Q: The target is a DUF465 domain-containing protein from Vibrio.

Target sequence: MIEHHSLDHDFPELAETVRQCMGSDDEFRNKNDEYNQIDRELYNLERNGVPTSDDEFMSLKAKRAEMKDWLYQRLVQFRSK

Starting minibinder: SDDDEEARRILLRIILDDFEDDLQRIIDYLDRGIEDDEENRRVKRNKRSIKRFLGAKGFDFEEVLDIFRRR

Co-folded model of the target and the binder:
């Protein structure tokens, strides 16, 4: 199934923390915006077929995974007391 | 440490979810064989790319594939 891989979708238990980070952490907000752009591009490529090379497609998927990991770690840091 | 192990577990979960279709495609071709030469080359290229990415993150491809099969 083709679907978006939003941070809120993958980690719903952190939805409140995401909202707080978006409001107070410019670096998190910028990274989340970039992540969403890459996710949207991958969604469109999958929906319309994959017109790019396999190497480029897989590189974008790897970058999305790395950015999601960075965003998650930032959320954990923000939540820690 | 426990924090490092948890971070690794979360990254593995991200990888399994984000590469679900790719891993399933690799499993399907490994289990059933591939008659089409172009499709065979595509699967091999994708497998190499995923294996390279996993290695850079400290994961063994065959171990990740085994974990995925059990899900």
């Amino acid at each position: 199934m083709i679907e978006h891989h939003s941070l809120d979708h993958d980690f719903p238990e952190l939805a409140e923390t995401v909202r707080q980070c978006m409001g107070s952490d410019d670096e998190f907000r910028n990274k989340n915006d970039e992540y969403n752009q890459i996710d949207r591009e991958l969604y469109n490529l999958e929906r319309n077929g994959v017109p790019t090379s396999d190497d480029e497609f897989m590189s974008l998927k790897a970058k999305r995974a790395e950015m999601k990991d960075w965003l998650y770690q930032r959320l954990v840091q923000f939540r820690s007391k | 440490s426990d924090d490092d192990e948890e971070a690794r577990r979360i990254l593995l979960r991200i990888i399994l979810d984000d590469f679900e279709d790719d891993l399933q495609r690799i499993i399907d071709y490994l289990d059933r064989g591939i008659e089409d030469d172009e499709e065979n080359r595509r699967v091999k290229r994708n497998k190499r790319s995923i294996k390279r990415f996993l290695g850079a993150k400290g994961f063994d491809f065959e171990e990740v594939l085994d974990i995925f099969r059990r899900r």

A: All structures and effects on binding described here are computed predictions, not laboratory measurements.

Q: Would L11R, D17A, F19L and R45E together help or hurt the binder's interaction with the target?

A: Hurt, and badly, the prediction says. Originally, Leu11 rests on target Asp69, Phe19 covers target Met58, Lys61 and Ala62, and Arg45 pairs with target Asp54, while Asp17 has no steady partner. Glu45 may repel Asp54, but the mutant cannot be placed reliably, so the cause is uncertain.

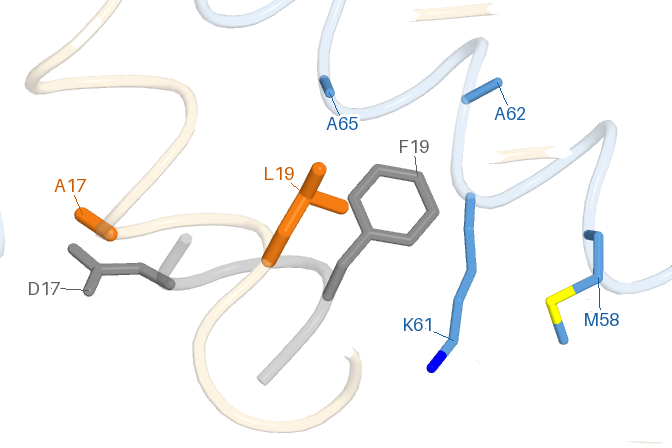
F19L and D17A near target Met58, Lys61, Ala62 and Ala65, with old side chains gray, new ones orange and target residues blue. Here and below, any dashes link polar atoms that lie close in one sampled model; the text counts only contacts that most of the models share.

Q: Do L11I, R13Q, R42K and N46L undermine what the starting design does well?

A: Yes, predicted binding weakens. Ile11 still meets target Asp69, but Gln13 only grazes target Phe11, where Arg13 packed. Lys42 and Leu46 both settle on target Ser53, giving up a salt bridge to target Asp54 and contact with Met58. Any of these losses could matter.

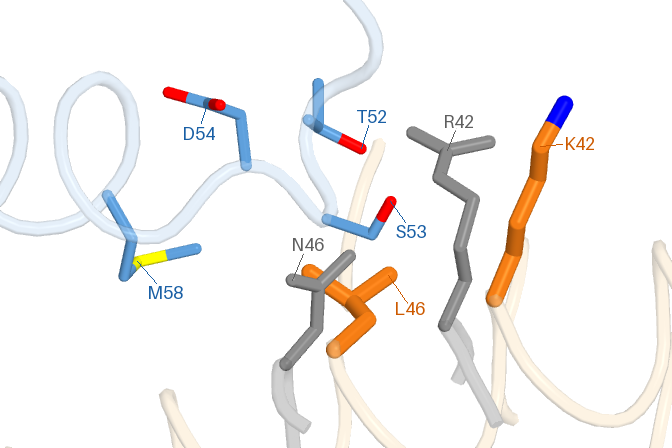
N46L and R42K beside target Ser53, Asp54 and Met58.

Q: What happens to binding in the I14M mutant?

A: It is predicted to fall sharply. Ile14, on the binder's first helix, sits among target Phe11, Ala65, Lys68 and Asp69. Methionine trades Ala65 for target Tyr72, and the result suggests that this spot suits a compact, branched side chain better than a long, flexible one.

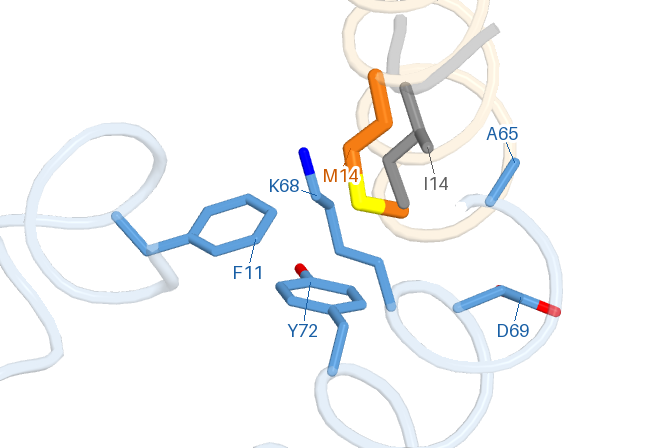
I14M among target Phe11, Ala65, Lys68, Asp69 and Tyr72.

Q: Would I10T, L11R, R13N and D22Q help or hurt?

A: They are expected to hurt a great deal. Thr10 stays on target Tyr72 and Arg11 gains a salt bridge to target Asp69. However, Asn13 leaves target Phe11, and neutral Gln22 touches target Lys61 without the former salt bridge. This mutant alone cannot separate the four effects.

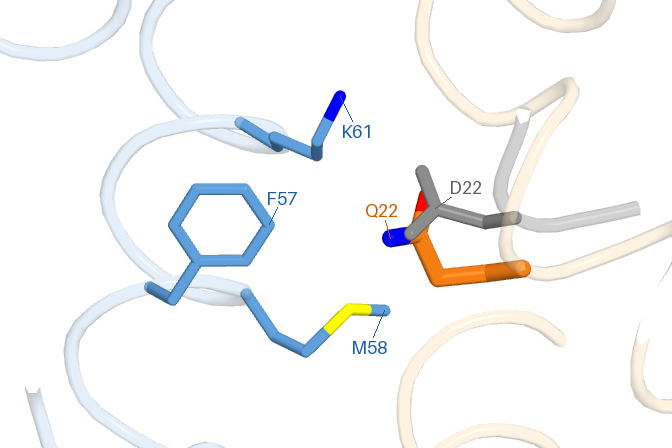
D22Q beside target Phe57, Met58 and Lys61.

Q: Does D18A undermine the starting design's hold on the target?

A: No, it improves predicted binding and gives the best design so far. Asp18, on the first helix, forms salt bridges with target Arg64 and Lys68 but also lies near the negative charge of target Asp10. Alanine only brushes target Lys61, Arg64 and Ala65. Relief from repulsion, or from the cost of burying a charge, may outweigh the lost bridges.

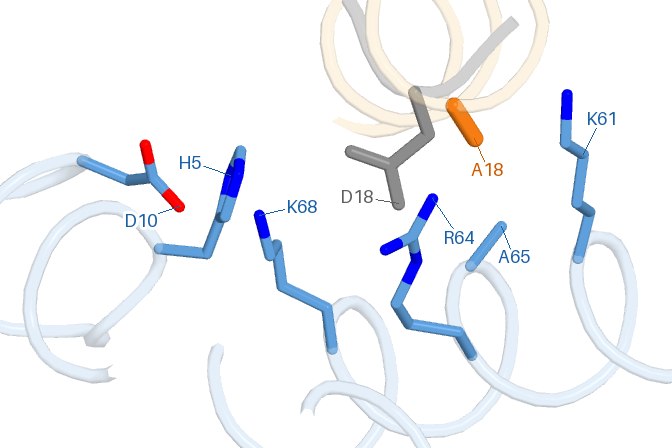
D18A among target Asp10, Lys61, Arg64, Ala65 and Lys68.

Q: With D18A carried forward, what happens to binding on adding F19L, N46F, S49F and K57Q?

A: It likely drops steeply, and no dependable binding pose is predicted. The mutations alter three binder side chains around target Met58 and remove the charge that Lys57 pairs with target Glu66. Disturbed packing is plausible, but there are no reliable new contacts to show it.

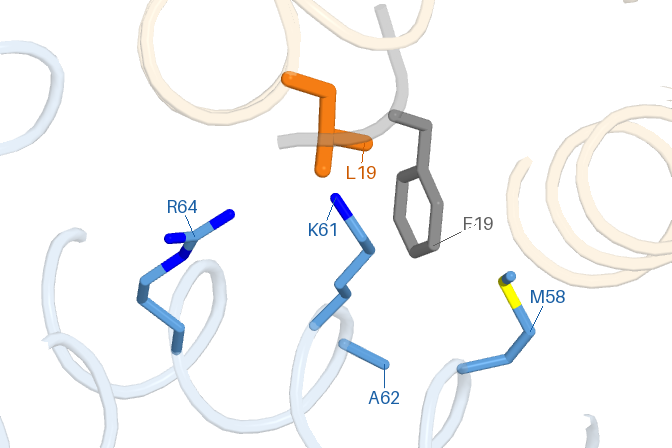
F19L near target Met58, Lys61, Ala62 and Arg64.

Q: Would A7E help or hurt the interaction?

A: Neither, really, in the prediction. Ala7, on the first helix, has no steady partner, while glutamate reaches target Gln73. That contact at the edge of the site seems to add little, and the mutation is not kept.

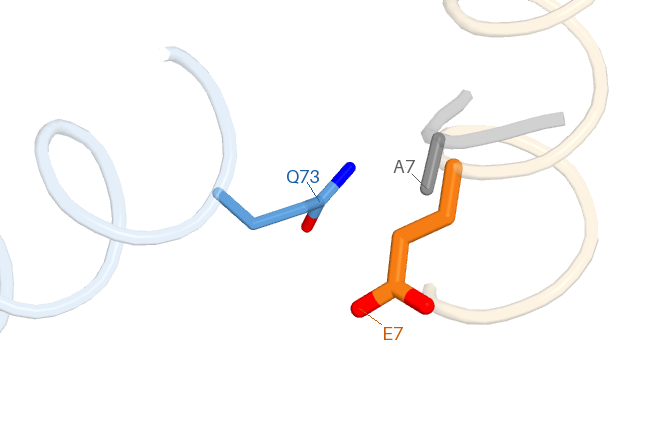
A7E beside target Gln73.

Q: Do I10W, R45H, N46V and K57H undermine the best design so far?

A: Yes, they lower its modelled binding. Trp10 meets target Phe11 and Tyr72 as isoleucine did, and Val46 stays on target Met58. The histidines hydrogen-bond to target Asp55 and Glu66, but the salt bridges from Arg45 and Lys57 are gone, as is the one between binder Arg42 and target Asp54. The second helix probably misses this charge pairing.

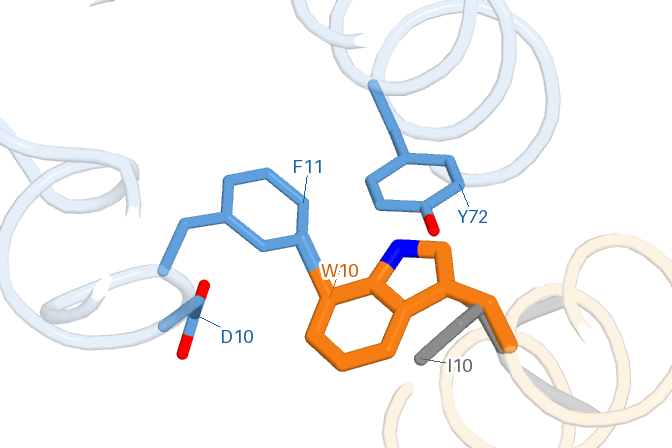
I10W against target Asp10, Phe11 and Tyr72.

Q: What happens to binding with L11N, R13K, I14Y and R42N?

A: It is expected to go down heavily, with no trustworthy pose to inspect. Tyrosine may be too bulky for the space Ile14 fills beside target Phe11 and Ala65, and Asn42 cannot make a salt bridge with target Asp54. Neither effect is isolated here.

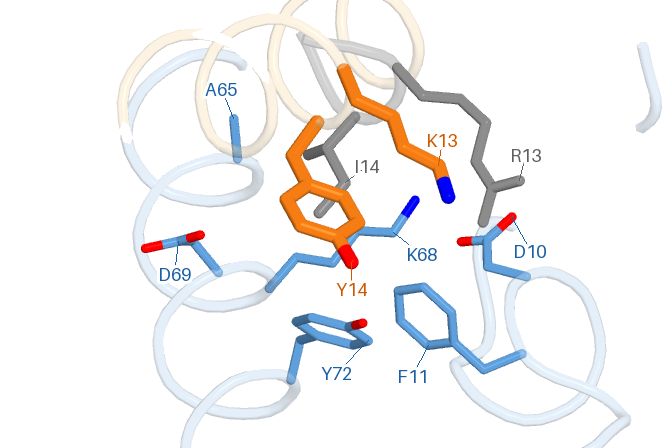
I14Y and R13K near target Asp10, Phe11, Ala65, Lys68, Asp69 and Tyr72.

Q: Would L11R on its own help or hurt?

A: Hurt severely, by the prediction. Arginine keeps leucine's packing on target Asp69 and adds a salt bridge, while binder Ser49 slips off target Met58. These contacts do not readily explain so large a drop.

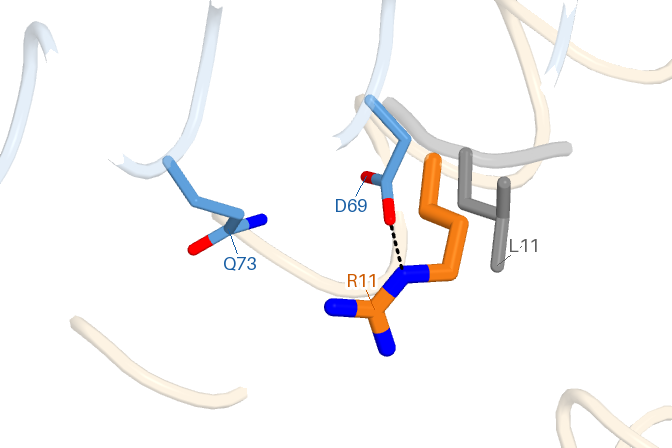
L11R beside target Asp69 and Gln73.

Q: Do I10T, D22N, E35K and S49F undermine what the best design so far does well?

A: No, they build on it, and with better predicted binding this mutant becomes the best design so far. Thr10 keeps the packing on target Phe11 and Tyr72 and adds a hydrogen bond to that tyrosine. Asn22 stays on target Met58 and holds target Lys61 by a hydrogen bond instead of a salt bridge. Position 35, in a binder loop, has no steady contact before or after.

On the second helix, Phe49 spreads over target Met58, Ser59 and Ala62, where serine reached only Met58, although binder Arg45 loses its salt bridge. The broader nonpolar cover and new hydrogen bonds may both help, but no single mutation can take the credit.

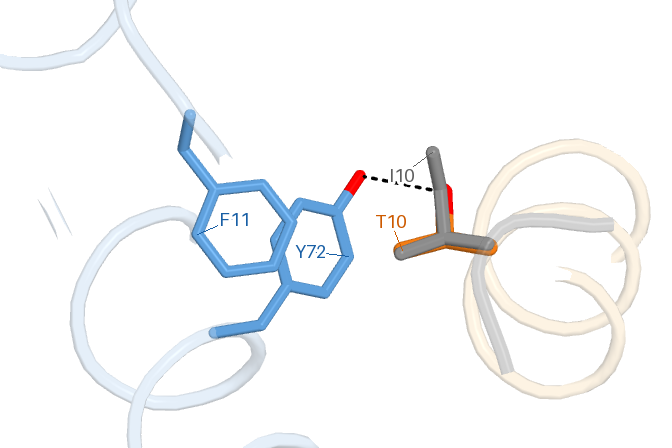
I10T against target Phe11 and Tyr72.

Q: With those four kept, what happens to binding on adding L11R?

A: It goes down in this prediction too. Arg11 forms a salt bridge with target Asp69 and reaches target Tyr72, but binder Ile14 loses its contact with Asp69. The charge pair may not repay the cost of pulling a flexible arginine out of water.

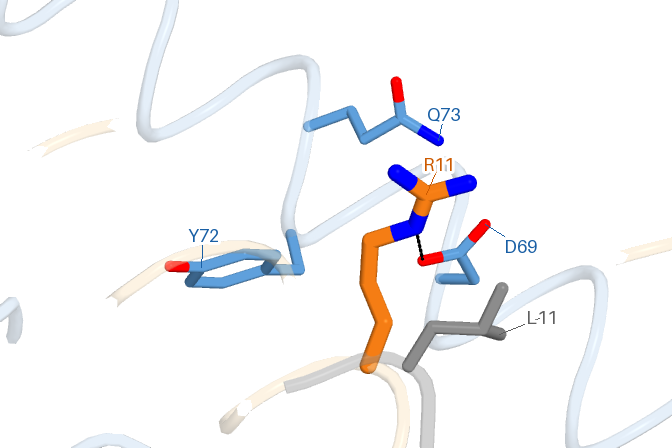
L11R beside target Asp69, Tyr72 and Gln73.

Q: Would R45L, N46Q, F49N and F53Q help or hurt?

A: They hurt computed binding greatly. Leu45 has no steady partner, and Gln46 only skims target Met58, where Asn46 packed. Asn49 loses target Ser59 and Ala62, and Gln53 loses target Glu66. Replacing two aromatic rings with polar amides probably strips away much of the second helix's hydrophobic contact.

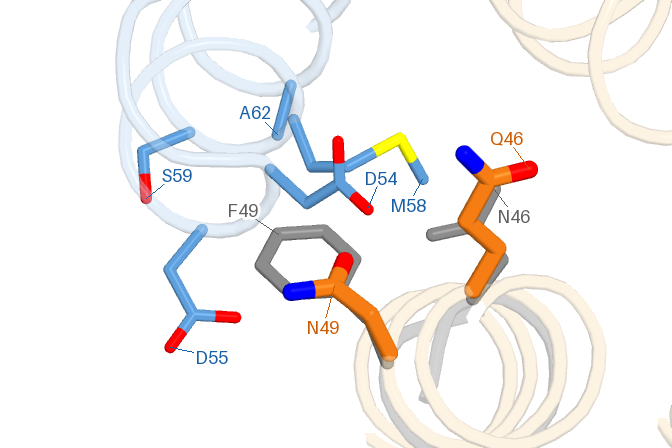
F49N and N46Q near target Asp54, Met58, Ser59 and Ala62.

Q: Does N46F undermine the best design so far?

A: No, it keeps pace in predicted binding. Phe46 retains contact with target Met58 and adds target Asp54, with which binder Arg45 regains its salt bridge. The extra contacts bring no clear gain, so Asn46 stays.

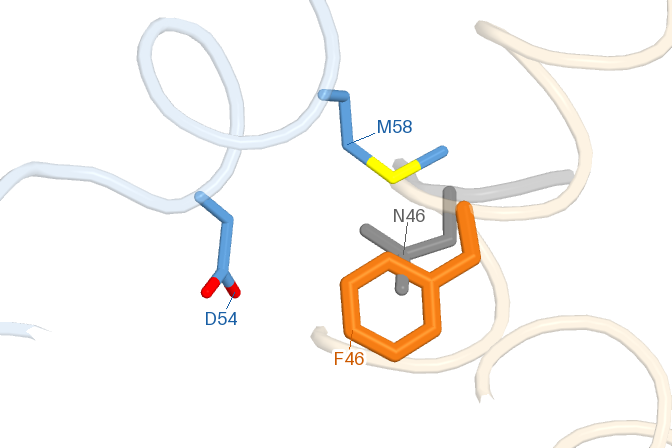
N46F against target Asp54 and Met58.

Q: What happens to binding in the T10Y mutant?

A: It is predicted to decline. Tyrosine still lies against target Phe11 and Tyr72 but lacks threonine's hydrogen bond to Tyr72. Its hydroxyl, at the far end of a large ring, presumably cannot take the same position.

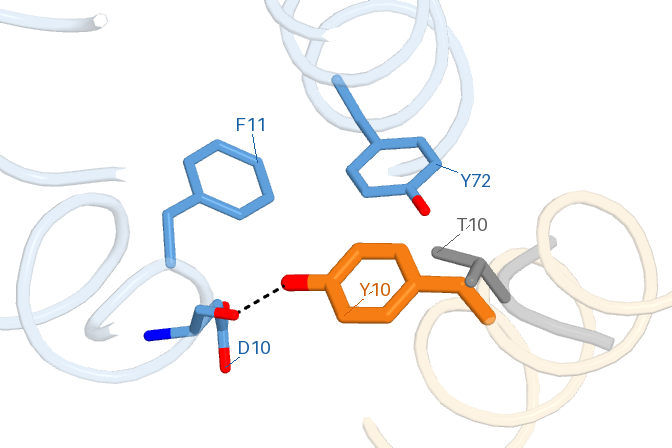
T10Y beside target Asp10, Phe11 and Tyr72.

Q: Would L11Y, R13P, F19L and N22H help or hurt?

A: They are modelled to hurt badly, and the binder docks differently. Tyr11 hydrogen-bonds to target Asp69, while Pro13 makes no steady contact. Leu19 merely grazes target Ala65, and His22 takes over the target's Met58, Lys61 and Ala62 patch from Phe19. Proline may distort the first helix, and losing the ring may let it slide.

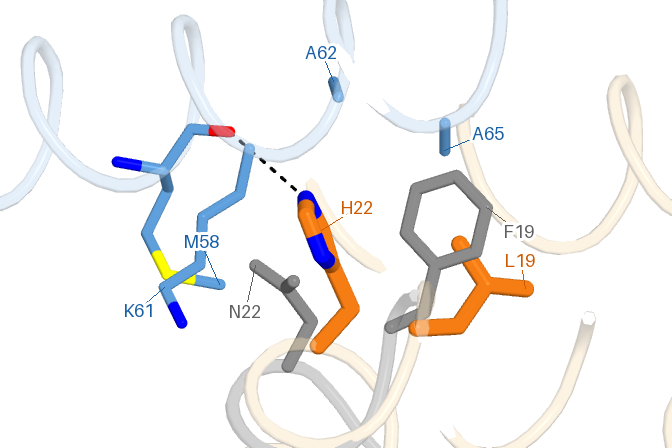
N22H and F19L near target Met58, Lys61, Ala62 and Ala65, with the old binder laid onto the new pose.

Q: Which design is best overall?

A: The one carrying I10T, D18A, D22N, E35K and S49F. It is predicted to bind far better than the start, with a confidently modelled interface.

Final sequence: SDDDEEARRTLLRIILDAFEDNLQRIIDYLDRGIKDDEENRRVKRNKRFIKRFLGAKGFDFEEVLDIFRRR

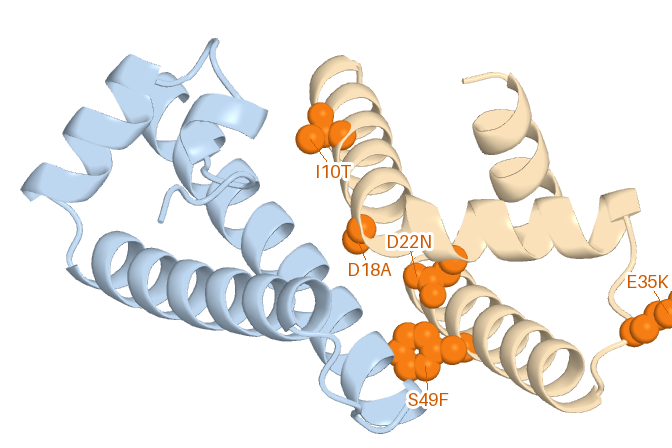
The whole final complex, with the target pale blue, the binder pale orange and side chains that differ from the start as orange spheres.

Q: What does this target want from a binder?

A: The predictions favor nonpolar packing on two patches. Around target Phe11, Ala65, Asp69 and Tyr72, they prefer branched Ile14, aliphatic Leu11 and a small hydrogen-bonding residue such as Thr10. Around target Met58 and Ala62, they favor Phe19, Phe49 and Phe53 alongside Ile50, though the rings change only in combined mutants and Ile50 is never varied.

Between the patches, small, neutral Ala18 does better than aspartate. The favored design also hydrogen-bonds Asn22 to target Lys61 and pairs positive Arg42 and Lys57 with target Asp54 and Glu66.

The clearest things to avoid in the binder are arginine at 11, methionine at 14, tyrosine at 10 and aspartate at 18. Combinations that remove the aromatic rings or the second helix's charge pairs also fare poorly. An added salt bridge does not by itself mean better predicted binding.